The starting design was a 94-residue helical minibinder set against the copper chaperone CopZ from Acholeplasma laidlawii. Every structure and outcome described here was computed, and none was measured in a binding experiment.

Target sequence: MKHENLSVKGMTCASCVASVEKATAKLDGITNVNVNLTTEKLTFDYDMDKVSIEDVKKAVKAVGYEVLTETETADEHQLRKEQENITYF

Starting design: SRRRRIRRLARRLVDAVADVALRAPDESYEVVNRLARRRARRVLARSGFPRSPDVLVRRLAPPFNALVFHVREGIDEERARRQVADELVEALMN

Folding the sequences together gives this model.
Amino acid sequence: MKHENLSVKGMTCASCVASVEKATAKLDGITNVNVNLTTEKLTFDYDMDKVSIEDVKKAVKAVGYEVLTETETADEHQLRKEQENITYF
Amino acid sequence: SRRRRIRRLARRLVDAVADVALRAPDESYEVVNRLARRRARRVLARSGFPRSPDVLVRRLAPPFNALVFHVREGIDEERARRQVADELVEALMN
Repeated sequence: MKHENLSVKGMTCASCVASVEKATAKLDGITNVNVNLTTEKLTFDYDMDKVSIEDVKKAVKAVGYEVLTETETADEHQLRKEQENITYF
Repeated sequence: SRRRRIRRLARRLVDAVADVALRAPDESYEVVNRLARRRARRVLARSGFPRSPDVLVRRLAPPFNALVFHVREGIDEERARRQVADELVEALMN
């Protein structure tokens, strides 16, 4: 299982959060779905053999919300962040 | 009272959007959400509410999309109808 964190725009209400959570959780191979309205983040664990990030993006987009282009896994994000810290200064 | 009138309007919007979702089972969510916005626009226009129907529909689209999802999927439909109605009242009161 891999962990993913996506930024989602357009979730302006509690019903919006609930719909994104449920639409994501319906996908086979998804667990530990969490949506945070304050940070606008959708997080989940997924089985790469059963489901892709694109499947999640399609599900979220289909119910009317926009996913921003943070396609990195948590591991890849952490590695890039460490690289940026070296060069950022 | 103003609040009572807005609550009736919010319920009409919920019923109208839910009806669109139920009557278009073969359409993509993109199409159904567009049809729901058009239906909601007509409800708002006929209501005489003192805000532009076009502006309101754009602002109310997120809860409409949520309602469409819950009705089509049959997930928490009664709760979603009540919750969206409350959210519409809050948005229309402001």

The binder's third helix supplied most of the interface. Along it, Pro63, Ala66, Phe69, His70 and Glu73 followed the target from the loop residue Cys13 up the adjoining helix to Lys26, while binder Pro62 and Ala66 made backbone hydrogen bonds to target Tyr65. In the next binder loop, Ile75 and Asp76 met target Lys22. From the fourth helix, Gln83 and Glu87 hydrogen-bonded to target Ser15, and from the second, Tyr29 rested against target Ala62. Each mutant carried a swap in the binder and was compared with the baseline, the best design up to that point.

The first mutant, p.Gln83Lys, replaced the fourth-helix amide that hydrogen-bonded to target Ser15. Predicted binding was weaker. The lysine only grazed Ser15, and binder His70 lost its contacts with target Ala18 and Ser19. A longer, charged side chain probably could not reproduce the geometry of the glutamine's bond.

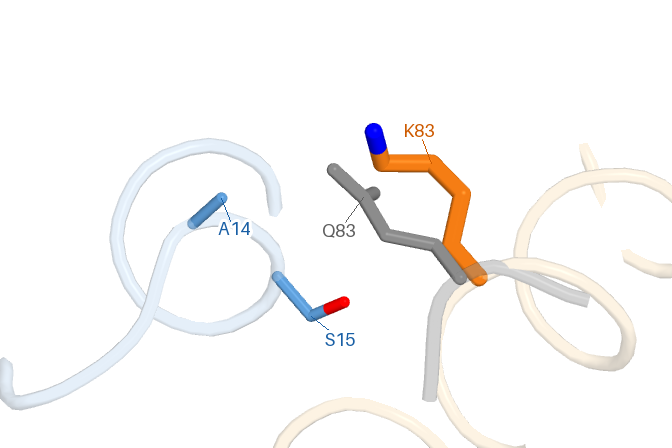
The p.Gln83Lys swap beside target Ala14 and Ser15, with the old side chain in gray, the new one in orange and target residues in blue. Each close-up shows one of several predicted models, with close polar atoms joined by dashes; the text counts only contacts that most of the models share.

With p.Gln83His, the same partner of target Ser15 became an imidazole ring. This mutant scored far below the baseline and could not be placed reliably on the target. Histidine can form hydrogen bonds, but it may have lacked the reach and flexibility to make this one. Gln83 was retained.

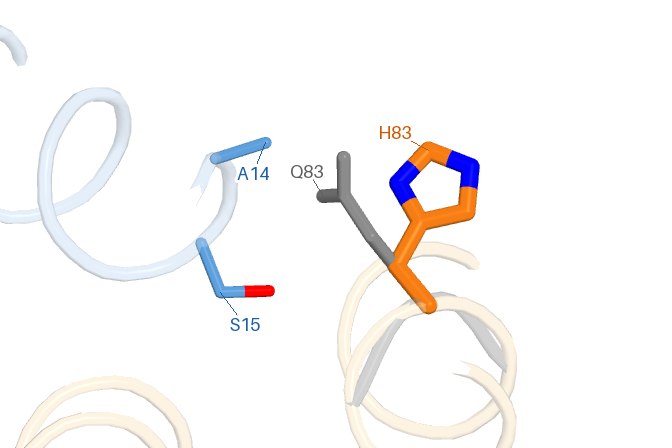
The p.Gln83His mutant laid onto the earlier design's pose, near target Ala14 and Ser15.

On the third helix, p.Phe69Ser exchanged a ring that lay among target Ser19, Lys22, Ala23 and Val63. The swap was predicted to be severely damaging, and no dependable binding arrangement emerged. A small polar serine presumably left this largely nonpolar patch uncovered.

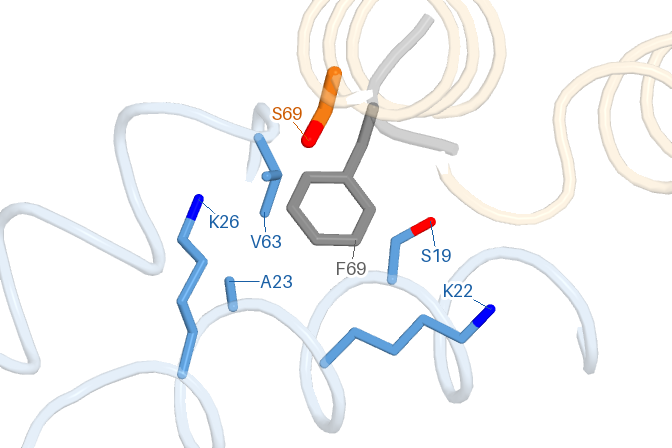
The p.Phe69Ser swap with target Ser19, Lys22, Ala23, Lys26 and Val63.

The neighboring swap, p.His70Phe, altered a residue that rested on target Ala18 and Ser19. The modelled interface improved, and this mutant became the baseline. Phenylalanine kept those contacts and also reached target Lys22, although binder Ile75 came away from target Lys22 and Lys26, and binder Asp76 lost its salt bridge to Lys22. A nonpolar ring against the alanine methyl and the lysine's hydrocarbon stem seems to have been worth more than the loop contacts.

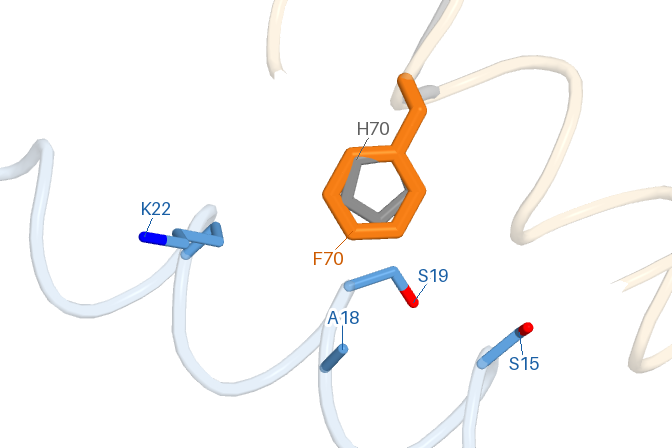
The p.His70Phe swap near target Ser15, Ala18, Ser19 and Lys22, with the old binder laid onto the new pose.

Next, p.Glu87Leu replaced a fourth-helix glutamate that touched target Cys13 and Ser15 and hydrogen-bonded to the backbone of Ala14 and Ser15, as well as to the serine side chain. Predicted binding was much weaker, and the binder's position became uncertain. Backbone NH groups are exposed at the start of a helix, so the carboxylate probably capped the target helix in a way leucine could not.

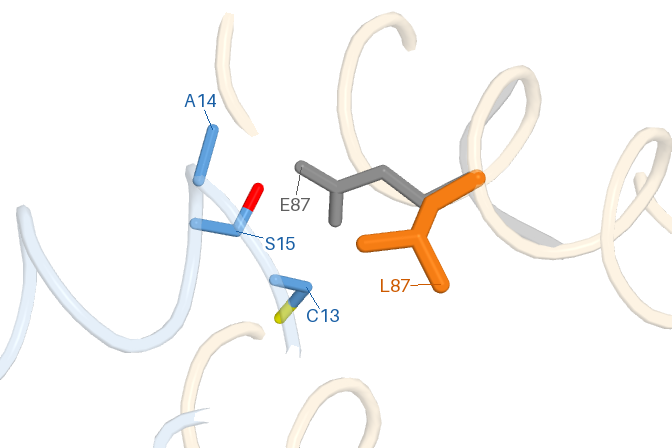
The p.Glu87Leu mutant superposed on the earlier pose, beside target Cys13, Ala14 and Ser15.

In p.Phe70Leu, an aliphatic side chain took the place of the ring covering target Ala18, Ser19 and Lys22. It scored below the baseline. Leucine made only glancing contact with target Ser15, Ser19 and Lys22, and the return of binder Ile75 to Lys22 did not compensate. The patch appeared to need the breadth of a flat ring.

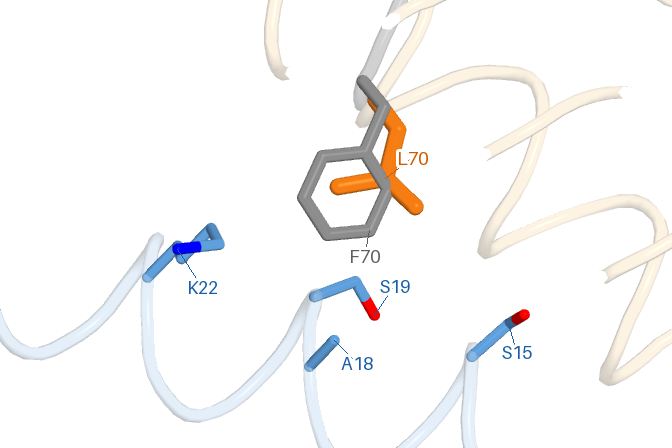
The p.Phe70Leu swap facing target Ser15, Ala18, Ser19 and Lys22.

The p.Asn65Thr mutant changed a third-helix residue that hydrogen-bonded to the backbone of Gly64, in a target loop. The swap was computed to be unfavorable. Threonine lay against target Gly64 and Tyr65 without making that bond, and its small contact surface was probably too little in exchange.

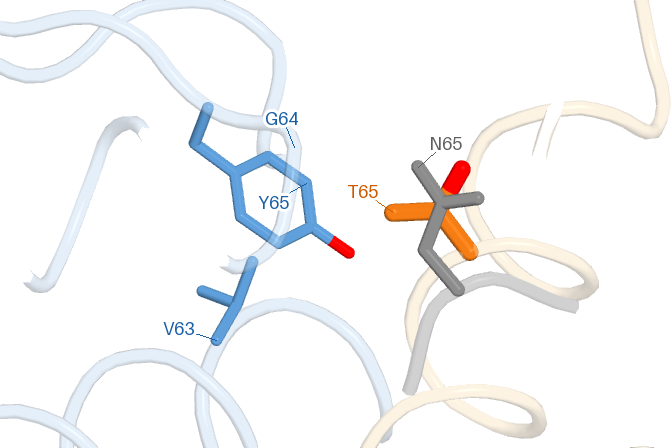
The p.Asn65Thr swap next to target Val63, Gly64 and Tyr65.

Near the start of the same helix, p.Pro63Met replaced a proline that touched target Cys13. Predicted binding was stronger, and Met63 was carried forward alongside Phe70. Methionine also contacted Cys13, and binder Gln83 regained a hydrogen bond to target Ser15 that had lapsed in the baseline. A flexible, polarizable thioether may fit the cysteine better, though removing proline could also have let the helix settle differently.

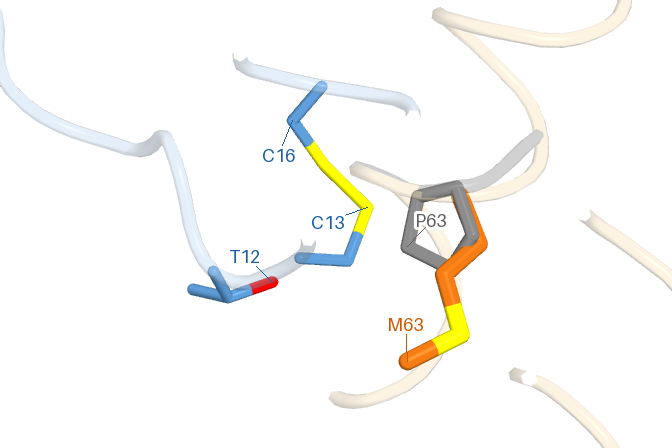
The p.Pro63Met swap with target Thr12, Cys13 and Cys16.

The p.Phe70Tyr swap added a hydroxyl to the ring lying on target Ala18, Ser19 and Lys22. The modelled interface deteriorated sharply. Tyrosine touched the same residues, and binder Ile75 picked up target Lys22, so the contacts did not explain the result. One possibility is that the hydroxyl had to shed water without finding a partner.

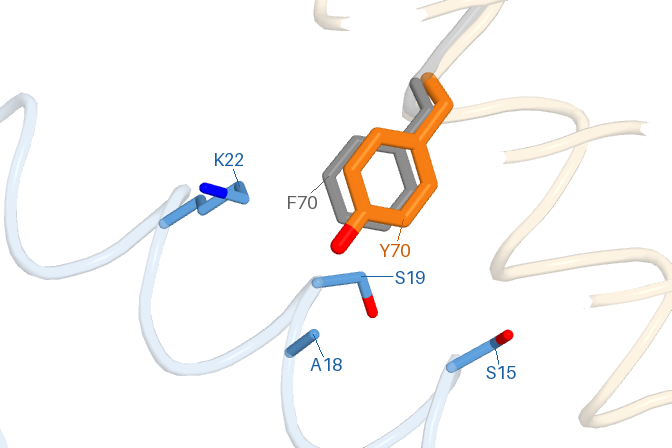
The p.Phe70Tyr swap against target Ser15, Ala18, Ser19 and Lys22.

At the far end of the third helix, p.Glu73Leu replaced the acid that formed a salt bridge with target Lys26. It was computed to be highly unfavorable, and the prediction gave no trustworthy placement. Leucine cannot pair with a lysine's charge, which suggests that the salt bridge helped anchor this end of the helix.

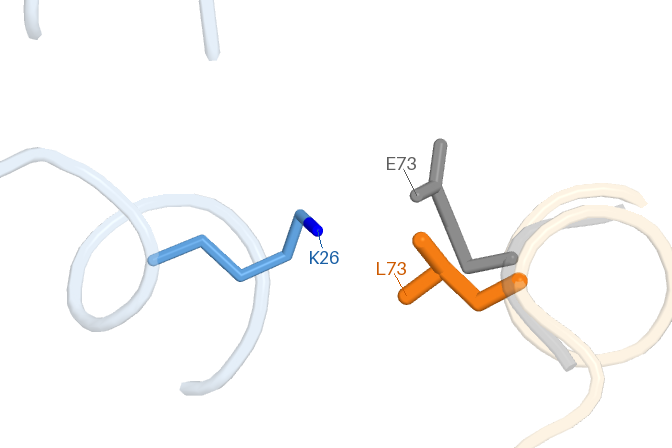
The p.Glu73Leu mutant laid onto the earlier pose, opposite target Lys26.

With p.Glu87Ser, a short polar residue stood in for the glutamate that touched target Cys13 and hydrogen-bonded to Ala14 and Ser15. The mutant scored far below the baseline. Serine merely brushed Cys13 and made none of the hydrogen bonds. Polarity alone was apparently insufficient without the glutamate's length and charge.

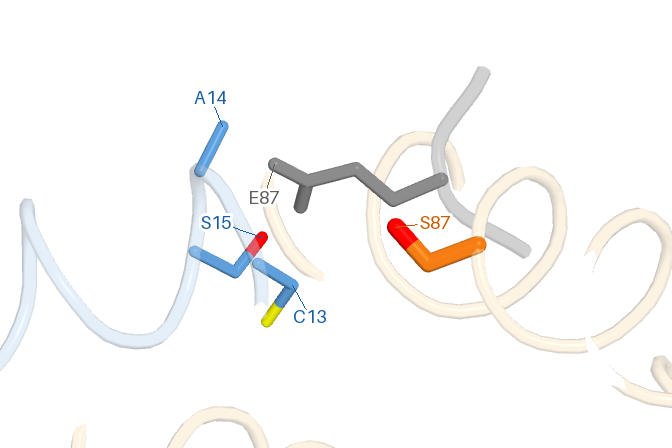
The p.Glu87Ser swap near target Cys13, Ala14 and Ser15.

The p.Asn65Phe swap put an aromatic ring where the amide bonded to the backbone of target Gly64. It was predicted to be advantageous, and Phe65 joined Met63 and Phe70 in the baseline. The ring lay against target Gly64 and Tyr65, while binder Asn33 gained a hydrogen bond to the backbone of target Val63 and binder Tyr29 lost a contact with that valine. Glycine leaves its backbone accessible, and a broad ring probably covered it and the adjacent tyrosine more fully than threonine had.

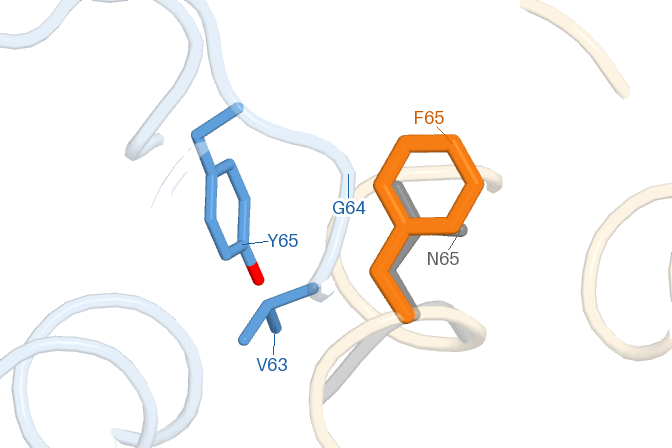
The p.Asn65Phe swap alongside target Val63, Gly64 and Tyr65.

In p.Phe69Ile, a branched aliphatic residue replaced the ring seated among target Ser19, Lys22, Ala23 and Val63. Predicted binding was far weaker, with no well-defined docking arrangement. Taken with the serine result, this suggested that the site needed the size and shape of phenylalanine as well as its hydrophobicity.

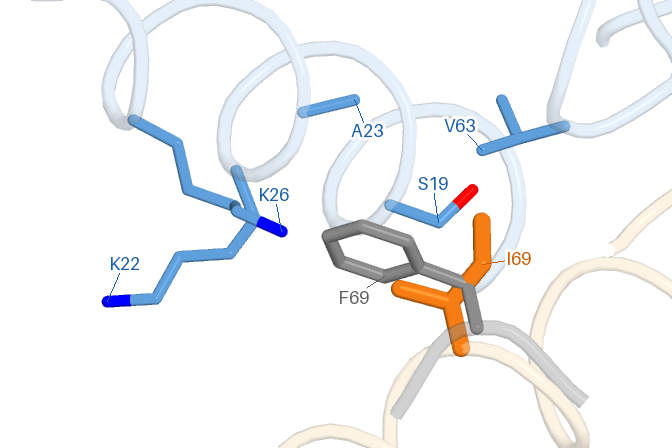
The p.Phe69Ile swap among target Ser19, Lys22, Ala23, Lys26 and Val63.

The p.Phe65His mutant had a smaller, polar ring at the position contacting target Gly64 and Tyr65. The modelled interface deteriorated. Histidine touched Gly64 and hydrogen-bonded to its backbone, but contact with target Tyr65 disappeared, as did the bond from binder Asn33 to target Val63. Broad coverage of this loop seemed more valuable than a direct hydrogen bond, and Phe65 stayed.

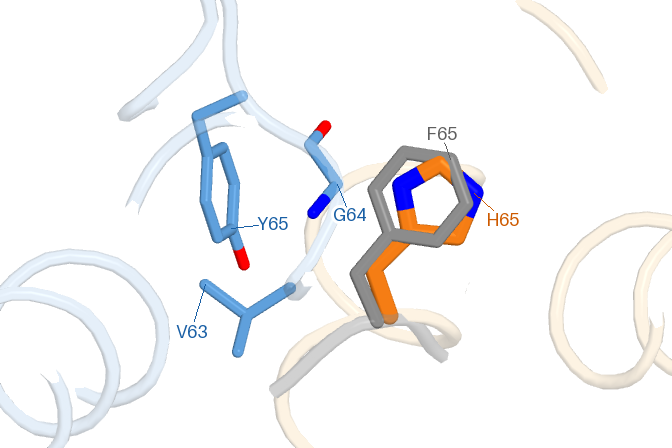
The p.Phe65His swap with target Val63, Gly64 and Tyr65.

The p.Glu87Lys swap reversed the charge of the residue that touched target Cys13 and bonded to Ala14 and Ser15. It was predicted to be very damaging, and the binder could not be positioned with any certainty. Lysine's ammonium group cannot accept hydrogen bonds from backbone NH groups and is poorly suited to the positive end of a helix, consistent with the capping role inferred for glutamate.

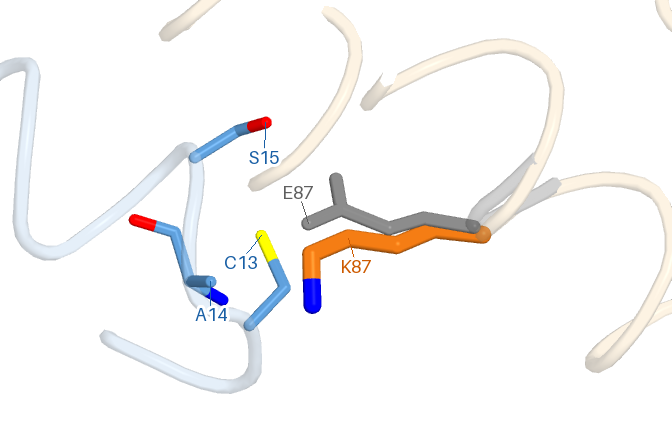
The p.Glu87Lys mutant overlaid on the earlier pose, by target Cys13, Ala14 and Ser15.

In the middle of the third helix, p.Ala66Leu enlarged a residue that sat against target Ser15. This mutant scored far below the baseline and yielded no reliable complex. The alanine probably marked a point of close approach, where a leucine would push the two proteins apart.

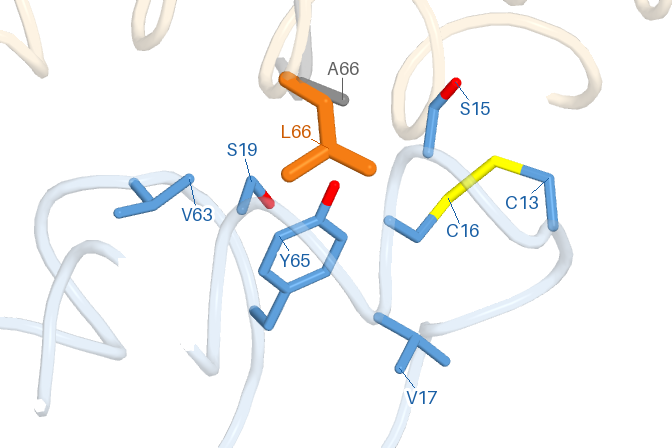
The p.Ala66Leu mutant laid onto the earlier pose, amid target Cys13, Ser15, Cys16, Ser19, Val63 and Tyr65.

With p.Phe70Val, a short branched side chain replaced the ring on target Ala18, Ser19 and Lys22. The swap was computed to be strongly unfavorable. Valine kept no consistent contact with the target, although binder Ile75 again met target Lys22. It was probably too short to span the gap, and its low helix propensity may have added to the cost.

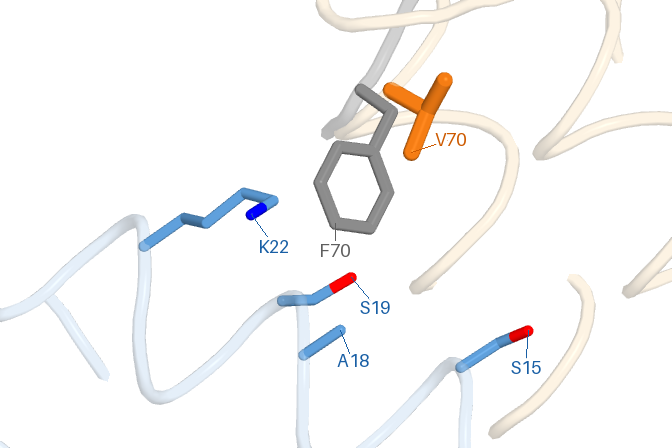
The p.Phe70Val swap opposite target Ser15, Ala18, Ser19 and Lys22.

On the second helix, p.Asn33Arg changed the residue hydrogen-bonded to the backbone of target Val63. It was predicted to be tolerated, scoring about level with the baseline, and Asn33 was kept. Arginine bonded to the backbone of target Ala62 instead and leaned on Val63 and Gly64, while binder Ile75 gained contact with target Lys22. One backbone interaction had apparently been traded for another of similar value.

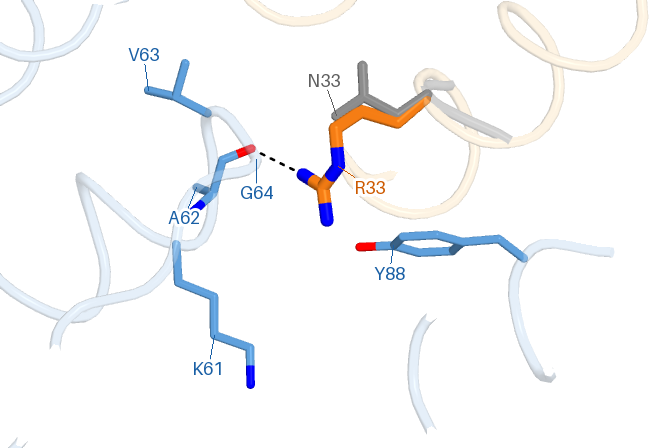
The p.Asn33Arg swap near target Lys61, Ala62, Val63 and Gly64, with the old binder laid onto the new pose.

The best design overall was p.Pro63Met + p.Asn65Phe + p.His70Phe. It scored far above the starting design, and its interface was predicted with confidence.

Final design: SRRRRIRRLARRLVDAVADVALRAPDESYEVVNRLARRRARRVLARSGFPRSPDVLVRRLAPMFFALVFFVREGIDEERARRQVADELVEALMN

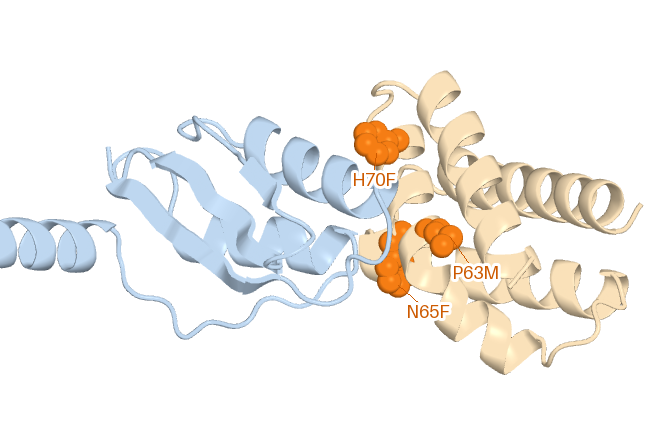
The whole final complex, with the target in pale blue, the binder in pale orange and the side chains that differ from the start as orange spheres.

Against CopZ, the predictions favored a binder helix with a nonpolar face, flanked by polar anchors. Phenylalanine was preferred at binder position 69 against target Ser19, Lys22, Ala23 and Val63, at position 70 over target Ala18, Ser19 and Lys22, and at position 65 over target Gly64 and Tyr65. Methionine suited binder position 63 beside target Cys13, and a small alanine suited position 66. The favored anchors were binder Glu87 at the backbone of target Ala14 and Ser15, binder Gln83 at target Ser15, and binder Glu73 opposite target Lys26. Binder position 33 accepted either asparagine or arginine, and the loop contacts of binder Ile75 and Asp76 appeared dispensable.

The predictions argued against replacing either anchoring glutamate, putting lysine or histidine at binder position 83, or adding bulk at position 66. They also disfavored smaller or more polar substitutes for the interface phenylalanines, including one as similar as tyrosine at position 70.